# A nanobody against a fungal glutathione peroxidase

The starting design was a 124-residue nanobody set against a glutathione peroxidase from Agaricomycetes.

Target sequence: MSAKDLVEKAIGGHQIAIFSKSYCPYCKRAKQLLKDNYPDATSVIYELDEMGEGSDIQAYLLQKTGQRTVPNVFIGQEHIGGCDDTVKAHSTKAIAPLLK

Starting nanobody: QVQLVESGGGLVQAGDSLTLSCAASGRTDSILSMGWFRQHPGKEREFVASIFWSDGSTYYADSVKGRFTISRDDVKNMVYLQMNSLKPEDTAVYYCAALLLLAVGKTYYAKQYWGQGTQVTVSS

Here is the predicted structure of the unmutated complex.
Amino acid sequence: MSAKDLVEKAIGGHQIAIFSKSYCPYCKRAKQLLKDNYPDATSVIYELDEMGEGSDIQAYLLQKTGQRTVPNVFIGQEHIGGCDDTVKAHSTKAIAPLLK
Amino acid sequence: QVQLVESGGGLVQAGDSLTLSCAASGRTDSILSMGWFRQHPGKEREFVASIFWSDGSTYYADSVKGRFTISRDDVKNMVYLQMNSLKPEDTAVYYCAALLLLAVGKTYYAKQYWGQGTQVTVSS
């Protein structure tokens, strides 16, 4: 399965796409922030530690965005970044315009 | 909640062919892709081949290109792996895998399901 196709379908098919690891505290924080503040947005979550393609997906994300780390967050097809980037985007009111 | 049942494994000689089959049942309307991974003794599972359910696009690991062919029957929710020109290094447990998108409210979770595996042994 192409990691590119998995990533691009997740990003293109949902308002919020989160590439995550199930045990990661920063991932849990980003997911909770987005769920609490944008509950009506359609979201997709890939837990890369629970997928056979997880490493290939991270490699593709690094190639696509320059970011290897999780969480790796996309909103409105825009690359937001990690947990700190998501918190900043929320606090500066940059997220809501991407969800219209 | 999908069940995956593999069949077709066995003991063969180098150069032989073998066909693996996998039937999916349960929440099959949510399948994004199906495919095969394999696990050599003492190693992590590695990708072998996959097929995307929406358009039938196929993907192969470099080690099997030209020798293995994946195909599907999307009405019966079956996936097949035709393995030709088998080599001793193809010896592994082969796992059928399905990737589903499952909804909880407005959130979709990509969830991977595994079969129990079928042994393929290629003797020299």

Residues are numbered sequentially along each chain, without an antibody numbering scheme. All structures and outcomes here came from computation, and none from a laboratory measurement.

The nanobody's CDR3 ran alongside a target strand, pairing backbone to backbone with Ser43 and Ile45. CDR2 faced the target's Met1 and the helix bearing Ser2, Asp5 and Lys9, while framework residues covered the target loop at Gly52 and Glu53. Each design made two swaps in the current lead, initially this starting nanobody.

## CDR3 and its surroundings

The first design combined K106G and Q112E. In CDR3, Lys106 had rested on target Asp40 and paired with the Ser43 backbone, while Gln112 hydrogen-bonded to target Gly52 and Glu53. Predicted binding was far weaker, and no reliable pose emerged. Glycine may have loosened the strand, or glutamate may have been repelled by target Glu53.

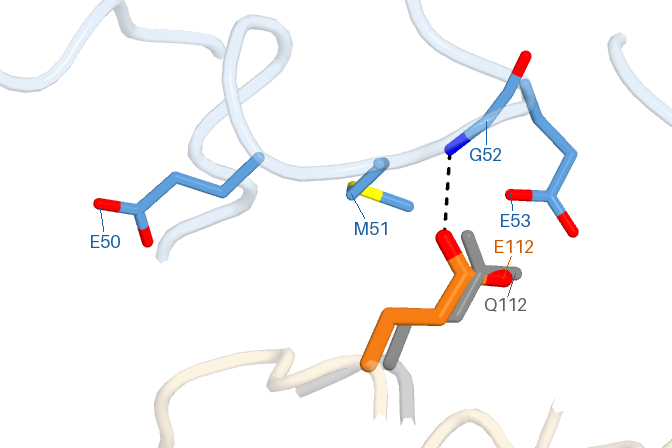
Q112E beside target Glu50, Met51, Gly52 and Glu53, with the old side chain gray, the new one orange and target residues blue. Throughout, dashed lines are the polar contacts of just the one model drawn; a bond that most other predictions lack is treated as absent in the text.

Next came S54Q in CDR2 and L101V in CDR3. Ser54 had only grazed target Lys9, and Leu101 had brushed target His14, Val44 and Tyr46. The design scored far below the current lead and could not be placed with confidence. Such light contacts did not explain the drop.

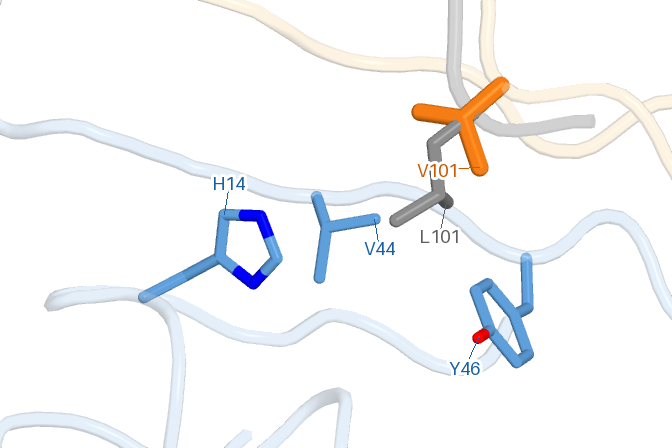
L101V with target His14, Val44 and Tyr46.

L99I and A110E both altered CDR3. Leu99 had nestled against target Leu6 and Met51, while Ala110 paired with the target's Ile45 backbone and touched Tyr46. The swaps were expected to hurt badly, leaving the pose uncertain. Isoleucine's branching may have fitted poorly, or glutamate may have been too large and charged for a spot against the strand.

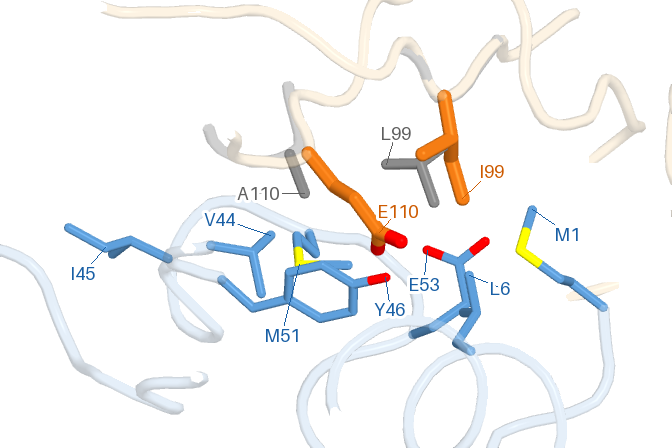
A110E and L99I laid onto the earlier design's pose, near target Leu6, Ile45, Tyr46 and Met51.

A110M and Q112D replaced the alanine beside target Tyr46 and the glutamine bonded to target Gly52 and Glu53. This design was predicted to bind much more weakly, with no dependable placement. Methionine could have crowded the strand, and aspartate could have been too short and too acidic for the loop.

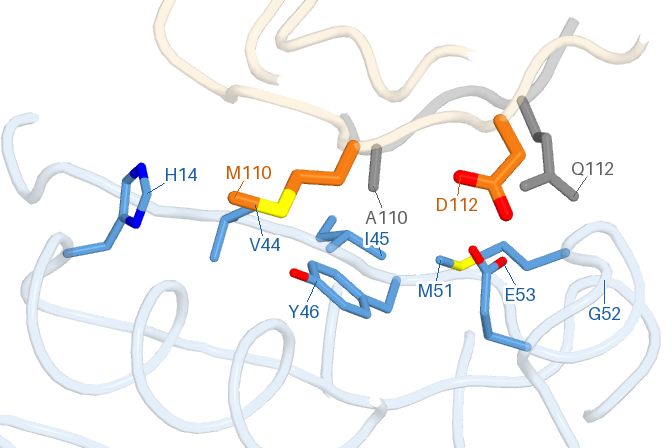
A110M and Q112D with target Ile45, Tyr46, Gly52 and Glu53.

## The helix face and the strand edge

F52Y was paired with L99V. Phe52, in CDR2, had lain against target Met1 and Lys9, and Leu99 against target Leu6 and Met51. Predicted binding was weaker. Tyr52 kept only the Lys9 contact, Val99 made no consistent contact, and the binder's Gln112 lost its bond to target Glu53. Valine was probably too short to reach the hydrophobic patch.

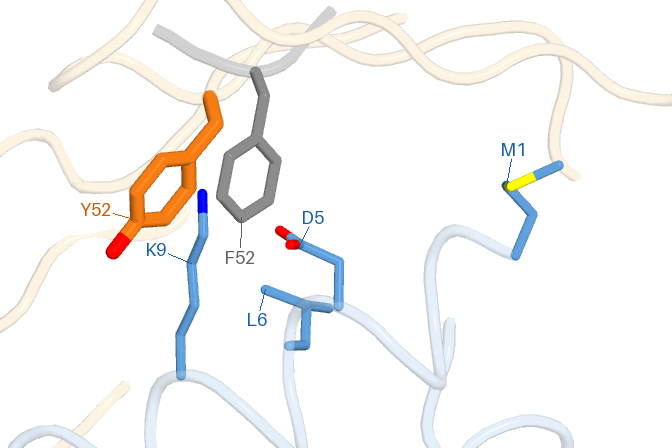
F52Y with target Met1, Asp5, Leu6 and Lys9.

A110V and Q112S returned to the alanine on the target's Ile45 and Tyr46 and the glutamine at its Gly52 loop. The design scored far below the current lead, and its pose was unresolved. Valine added bulk beside the strand and serine gave up reach, so either could have been responsible.

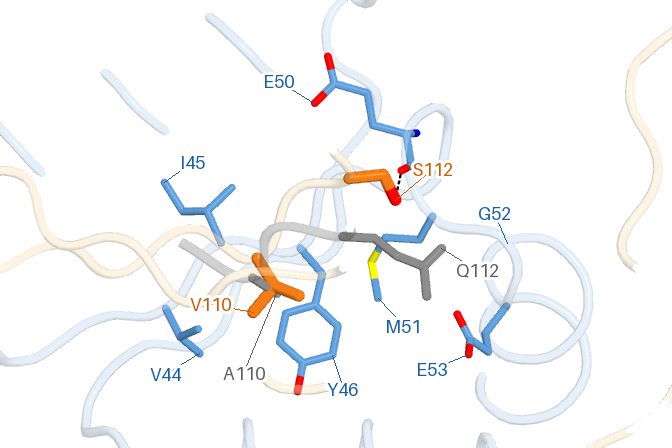
A110V and Q112S with target Ile45, Tyr46, Gly52 and Glu53.

F52W enlarged the ring touching target Met1 and Lys9. Its partner, Y108F, changed a CDR3 residue that lay against target His14 and Val44 and paired with the Ser43 and Ile45 backbone. Together they were expected to hurt. Phe108 preserved those contacts, but Trp52 touched target Leu6 instead, and the binder's Phe47 and Ser50 stopped resting on target Met1. The larger ring may have disturbed this face, though the missing hydroxyl could also have mattered.

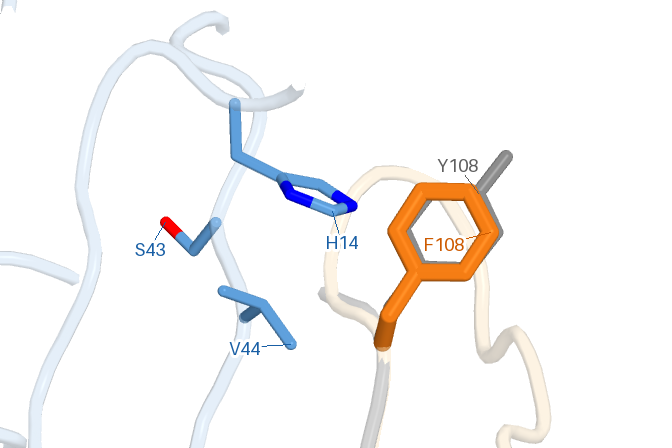
Y108F with target His14, Ser43 and Val44.

F52Y and Y108E changed the same rings, one on target Met1 and Lys9, the other on target His14 and Val44. Predicted binding was about the same, and the current lead stayed. Tyr52 again kept only Lys9, while Glu108 held the strand contacts and hydrogen-bonded to target His14. Either both swaps were tolerated, which would implicate L99V in the earlier loss, or the new bond offset a cost of F52Y.

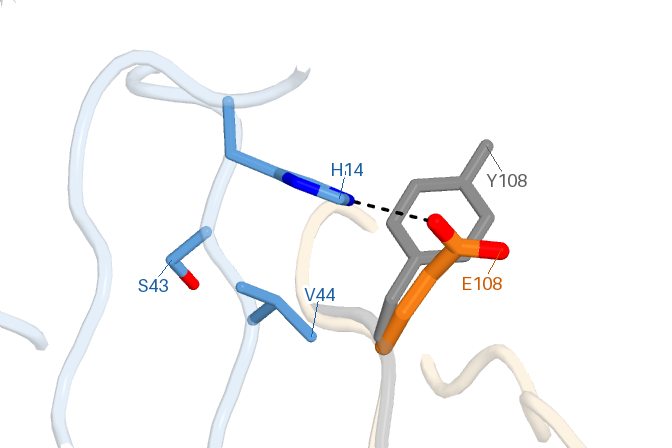
Y108E with target His14, Ser43 and Val44.

S33P altered a CDR1 serine touching target Met1, and T107A a CDR3 threonine lying on target Ser43 and Ile45. The design was predicted to bind far more weakly and had no trustworthy pose. Proline may have distorted CDR1, or alanine may have sacrificed threonine's packing and its preference for strands.

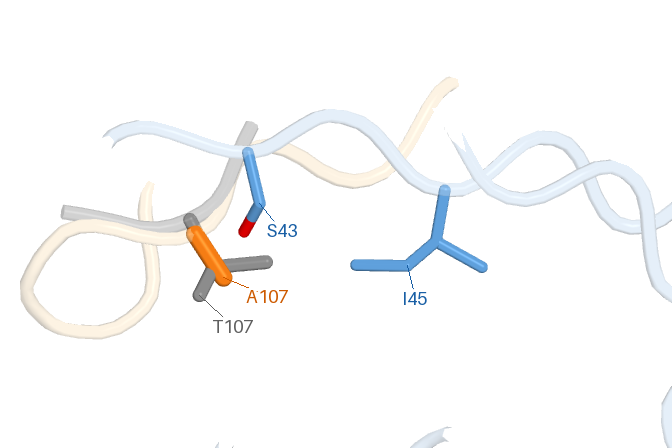
T107A with target Ser43 and Ile45.

Y59M and Y109A replaced two tyrosines. Tyr59, in CDR2, had covered target Met1, Ser2 and Asp5 and hydrogen-bonded to Asp5, while Tyr109 leaned on target Ile45. The swaps were expected to hurt severely, and the binder's position became uncertain. Losing aromatic surface at either site was a plausible cause.

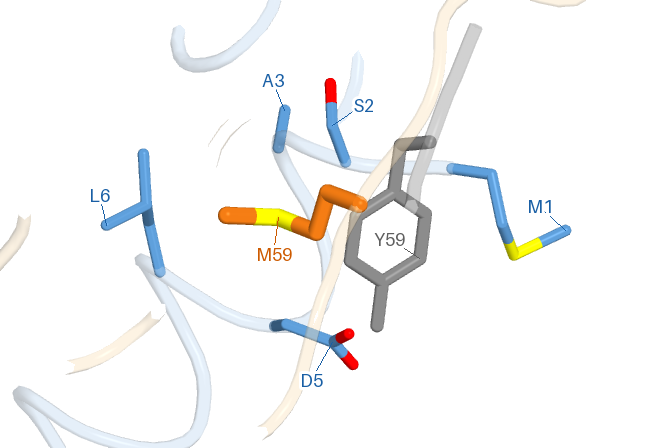
Y59M with target Met1, Ser2, Asp5 and Leu6.

## The rim and the central contacts

D55E in CDR2 and A103Q in CDR3 changed residues that had no stable contact with the target. The design scored far above the current lead and replaced it, carrying both swaps forward. Glu55 formed a salt bridge with target Lys9, while Gln103 made no lasting contact and the binder's Phe47 and Ser50 let go of target Met1. Glutamate's extra carbon probably brought the charge within reach, although neither swap was tested alone.

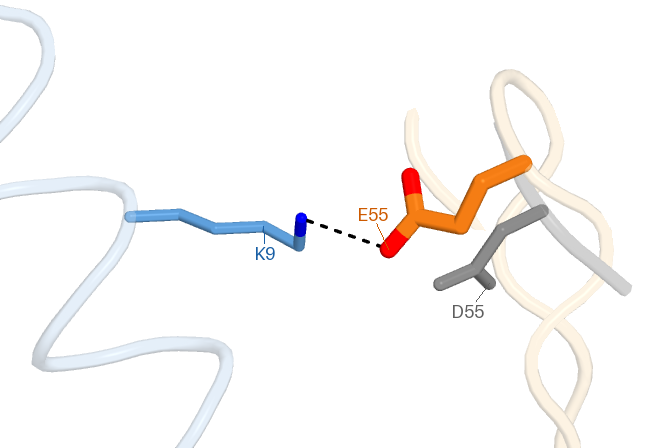
D55E with target Lys9.

Q103A restored alanine at a position clear of the target, and Y108L replaced the ring on target His14 and Val44. Predicted binding was much weaker. Leu108 kept the backbone pairing and Val44 but lost His14, and Ala103 still made no steady contact. The lost contact may have mattered, but so might an indirect effect of Gln103.

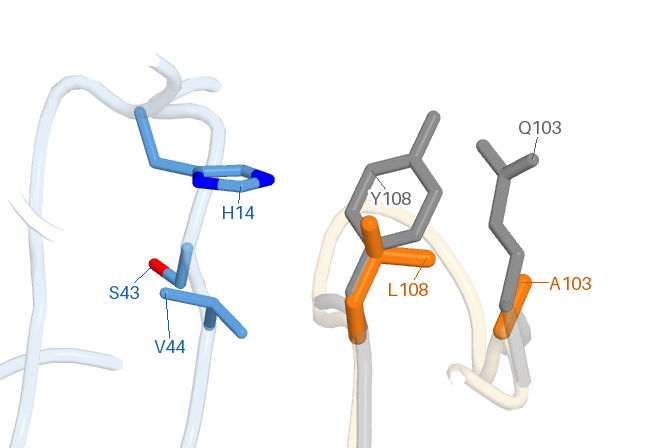
Y108L and Q103A, with target His14, Ser43 and Val44.

Y59H changed the tyrosine bonded to target Asp5, and A110L the alanine beside target Tyr46. This design scored far below the current lead. His59 kept target Met1 and Ser2 but lost Asp5. Leu110 retained its contacts and reached target Met51, which the binder's Leu99 no longer touched. Histidine was probably too short for the hydrogen bond, and leucine may have displaced its neighbor.

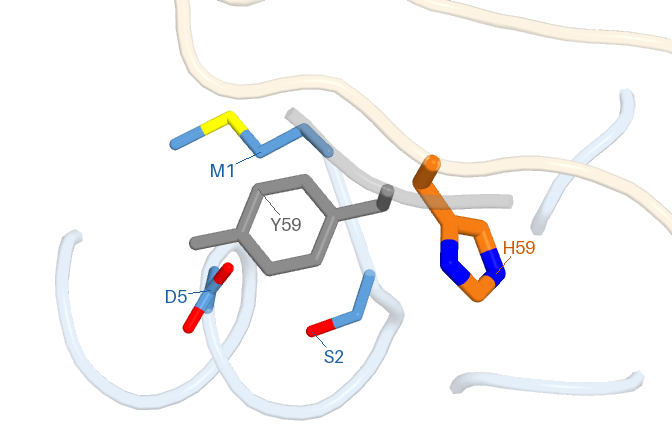
Y59H with target Met1, Ser2 and Asp5.

S33T came with A110G. Ser33 by then had no regular target contact, while Ala110 still paired with target Ile45 and touched Tyr46. The design was predicted to bind more tightly and became the current lead, with both swaps retained. Thr33 grazed target Leu6, and Gly110 kept the backbone bond but gave up Tyr46. The binder's Phe47 gained target Ser2 and Glu53, and its Ser50 bonded to Ser2, though its Gln112 lost the bond to Glu53. Removing a methyl group may have let the binder settle differently, but Thr33 could have contributed.

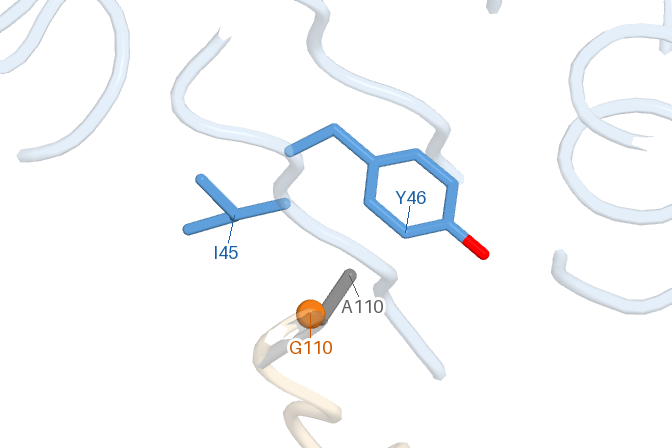
A110G with target Ile45 and Tyr46.

## The aromatic positions and their neighbors

Y59W and Y108V replaced the tyrosines on target Asp5 and on target His14 and Val44. They were expected to hurt considerably. Trp59 lost Asp5, Val108 lost His14, and the new contacts of the binder's Phe47 and Ser50 disappeared. Tryptophan lacked the hydroxyl that had suited Asp5, and valine was probably too short.

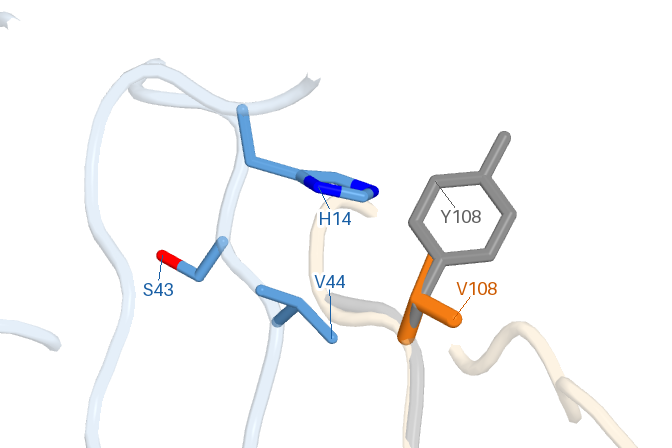
Y108V with target His14, Ser43 and Val44.

L101I changed a leucine now resting on target Tyr46, and Y108K the ring on target His14 and Val44. The design was predicted to bind far more weakly. Both new residues kept those contacts, although the binder's Phe47 and Ser50 lost target Ser2. The local contacts offered little explanation, but a positive charge may have suited target His14 poorly.

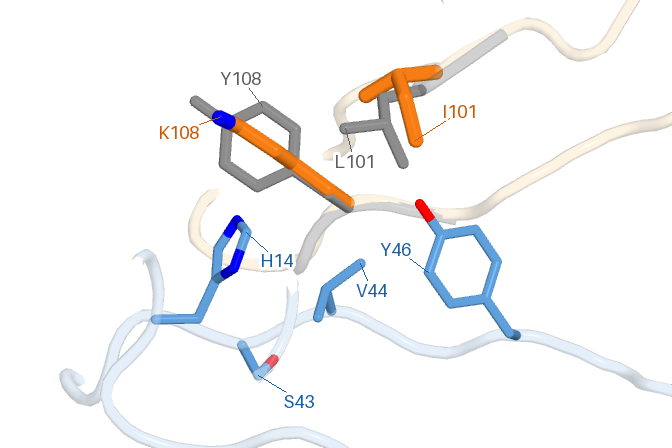
Y108K and L101I with target His14, Ser43, Val44 and Tyr46.

Y108I and G110E changed the tyrosine on target His14 and Val44 and the glycine paired with target Ile45. Predicted binding fell steeply, and the pose shifted. Ile108 kept its contacts, but Glu110 lost the Ile45 bond, bonded to the target's Glu47 backbone and sat near the like charge of target Glu50. The binder's Phe37 also left target Gly52 and Glu53. Bulk and repulsion at position 110 likely contributed.

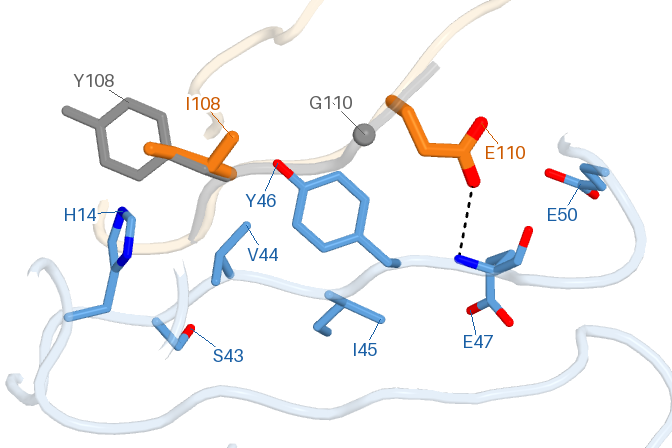
Y108I and G110E with target His14, Val44, Ile45, Glu47 and Glu50.

F52D and Y59M both altered CDR2. Phe52 now spanned target Asp5, Leu6 and Lys9, while Tyr59 covered target Met1 and Ser2 and bonded to Asp5. The design scored far below the current lead. Asp52 formed a salt bridge with target Lys9 but lost the ring's packing, and Met59 touched only target Ser2. The new charge pair apparently could not make up for the two rings.

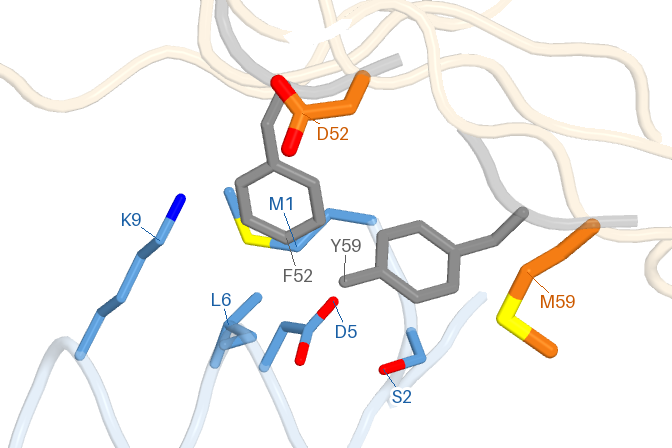
Y59M and F52D with target Met1, Ser2, Asp5, Leu6 and Lys9.

## The interface as a whole

The best design carried S33T, D55E, A103Q and A110G. It was predicted to bind far more tightly than the start, with a confidently modelled interface.

Its sequence: QVQLVESGGGLVQAGDSLTLSCAASGRTDSILTMGWFRQHPGKEREFVASIFWSEGSTYYADSVKGRFTISRDDVKNMVYLQMNSLKPEDTAVYYCAALLLLQVGKTYYGKQYWGQGTQVTVSS

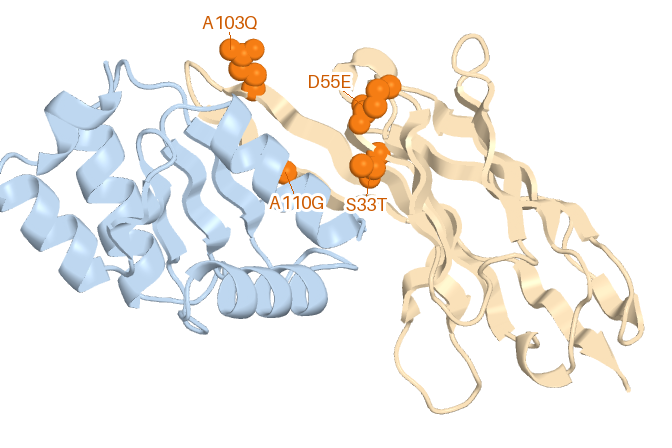
The whole final complex, with the target pale blue, the binder pale orange and side chains that differ from the start as orange spheres.

Along the target's Ser43 to Ile45 strand, the predictions favored backbone pairing from binder positions 106, 108 and 110, with Thr107 and Tyr109 lying on target Ile45. Position 110 did best as glycine, and every design with something larger than alanine there scored far lower. Tyrosine remained the choice at 108, facing target His14, with glutamate a possible alternative. Designs with aliphatic residues or lysine there fared poorly despite intact backbone bonds.

On the target helix, the predictions favored binder Tyr59 for its hydrogen bond to Asp5, a ring of Phe52's size, and Glu55 reaching Lys9. Binder Leu99 suited the hydrophobic patch of target Leu6 and Met51, while binder Phe37, Gln112 and Trp114 covered the target's Gly52 loop.

Since swaps came in pairs, these preferences remained inferences. The predictions argued against crowding the strand, placing acidic side chains near target Glu50 and Glu53, and trading aromatic packing for a salt bridge.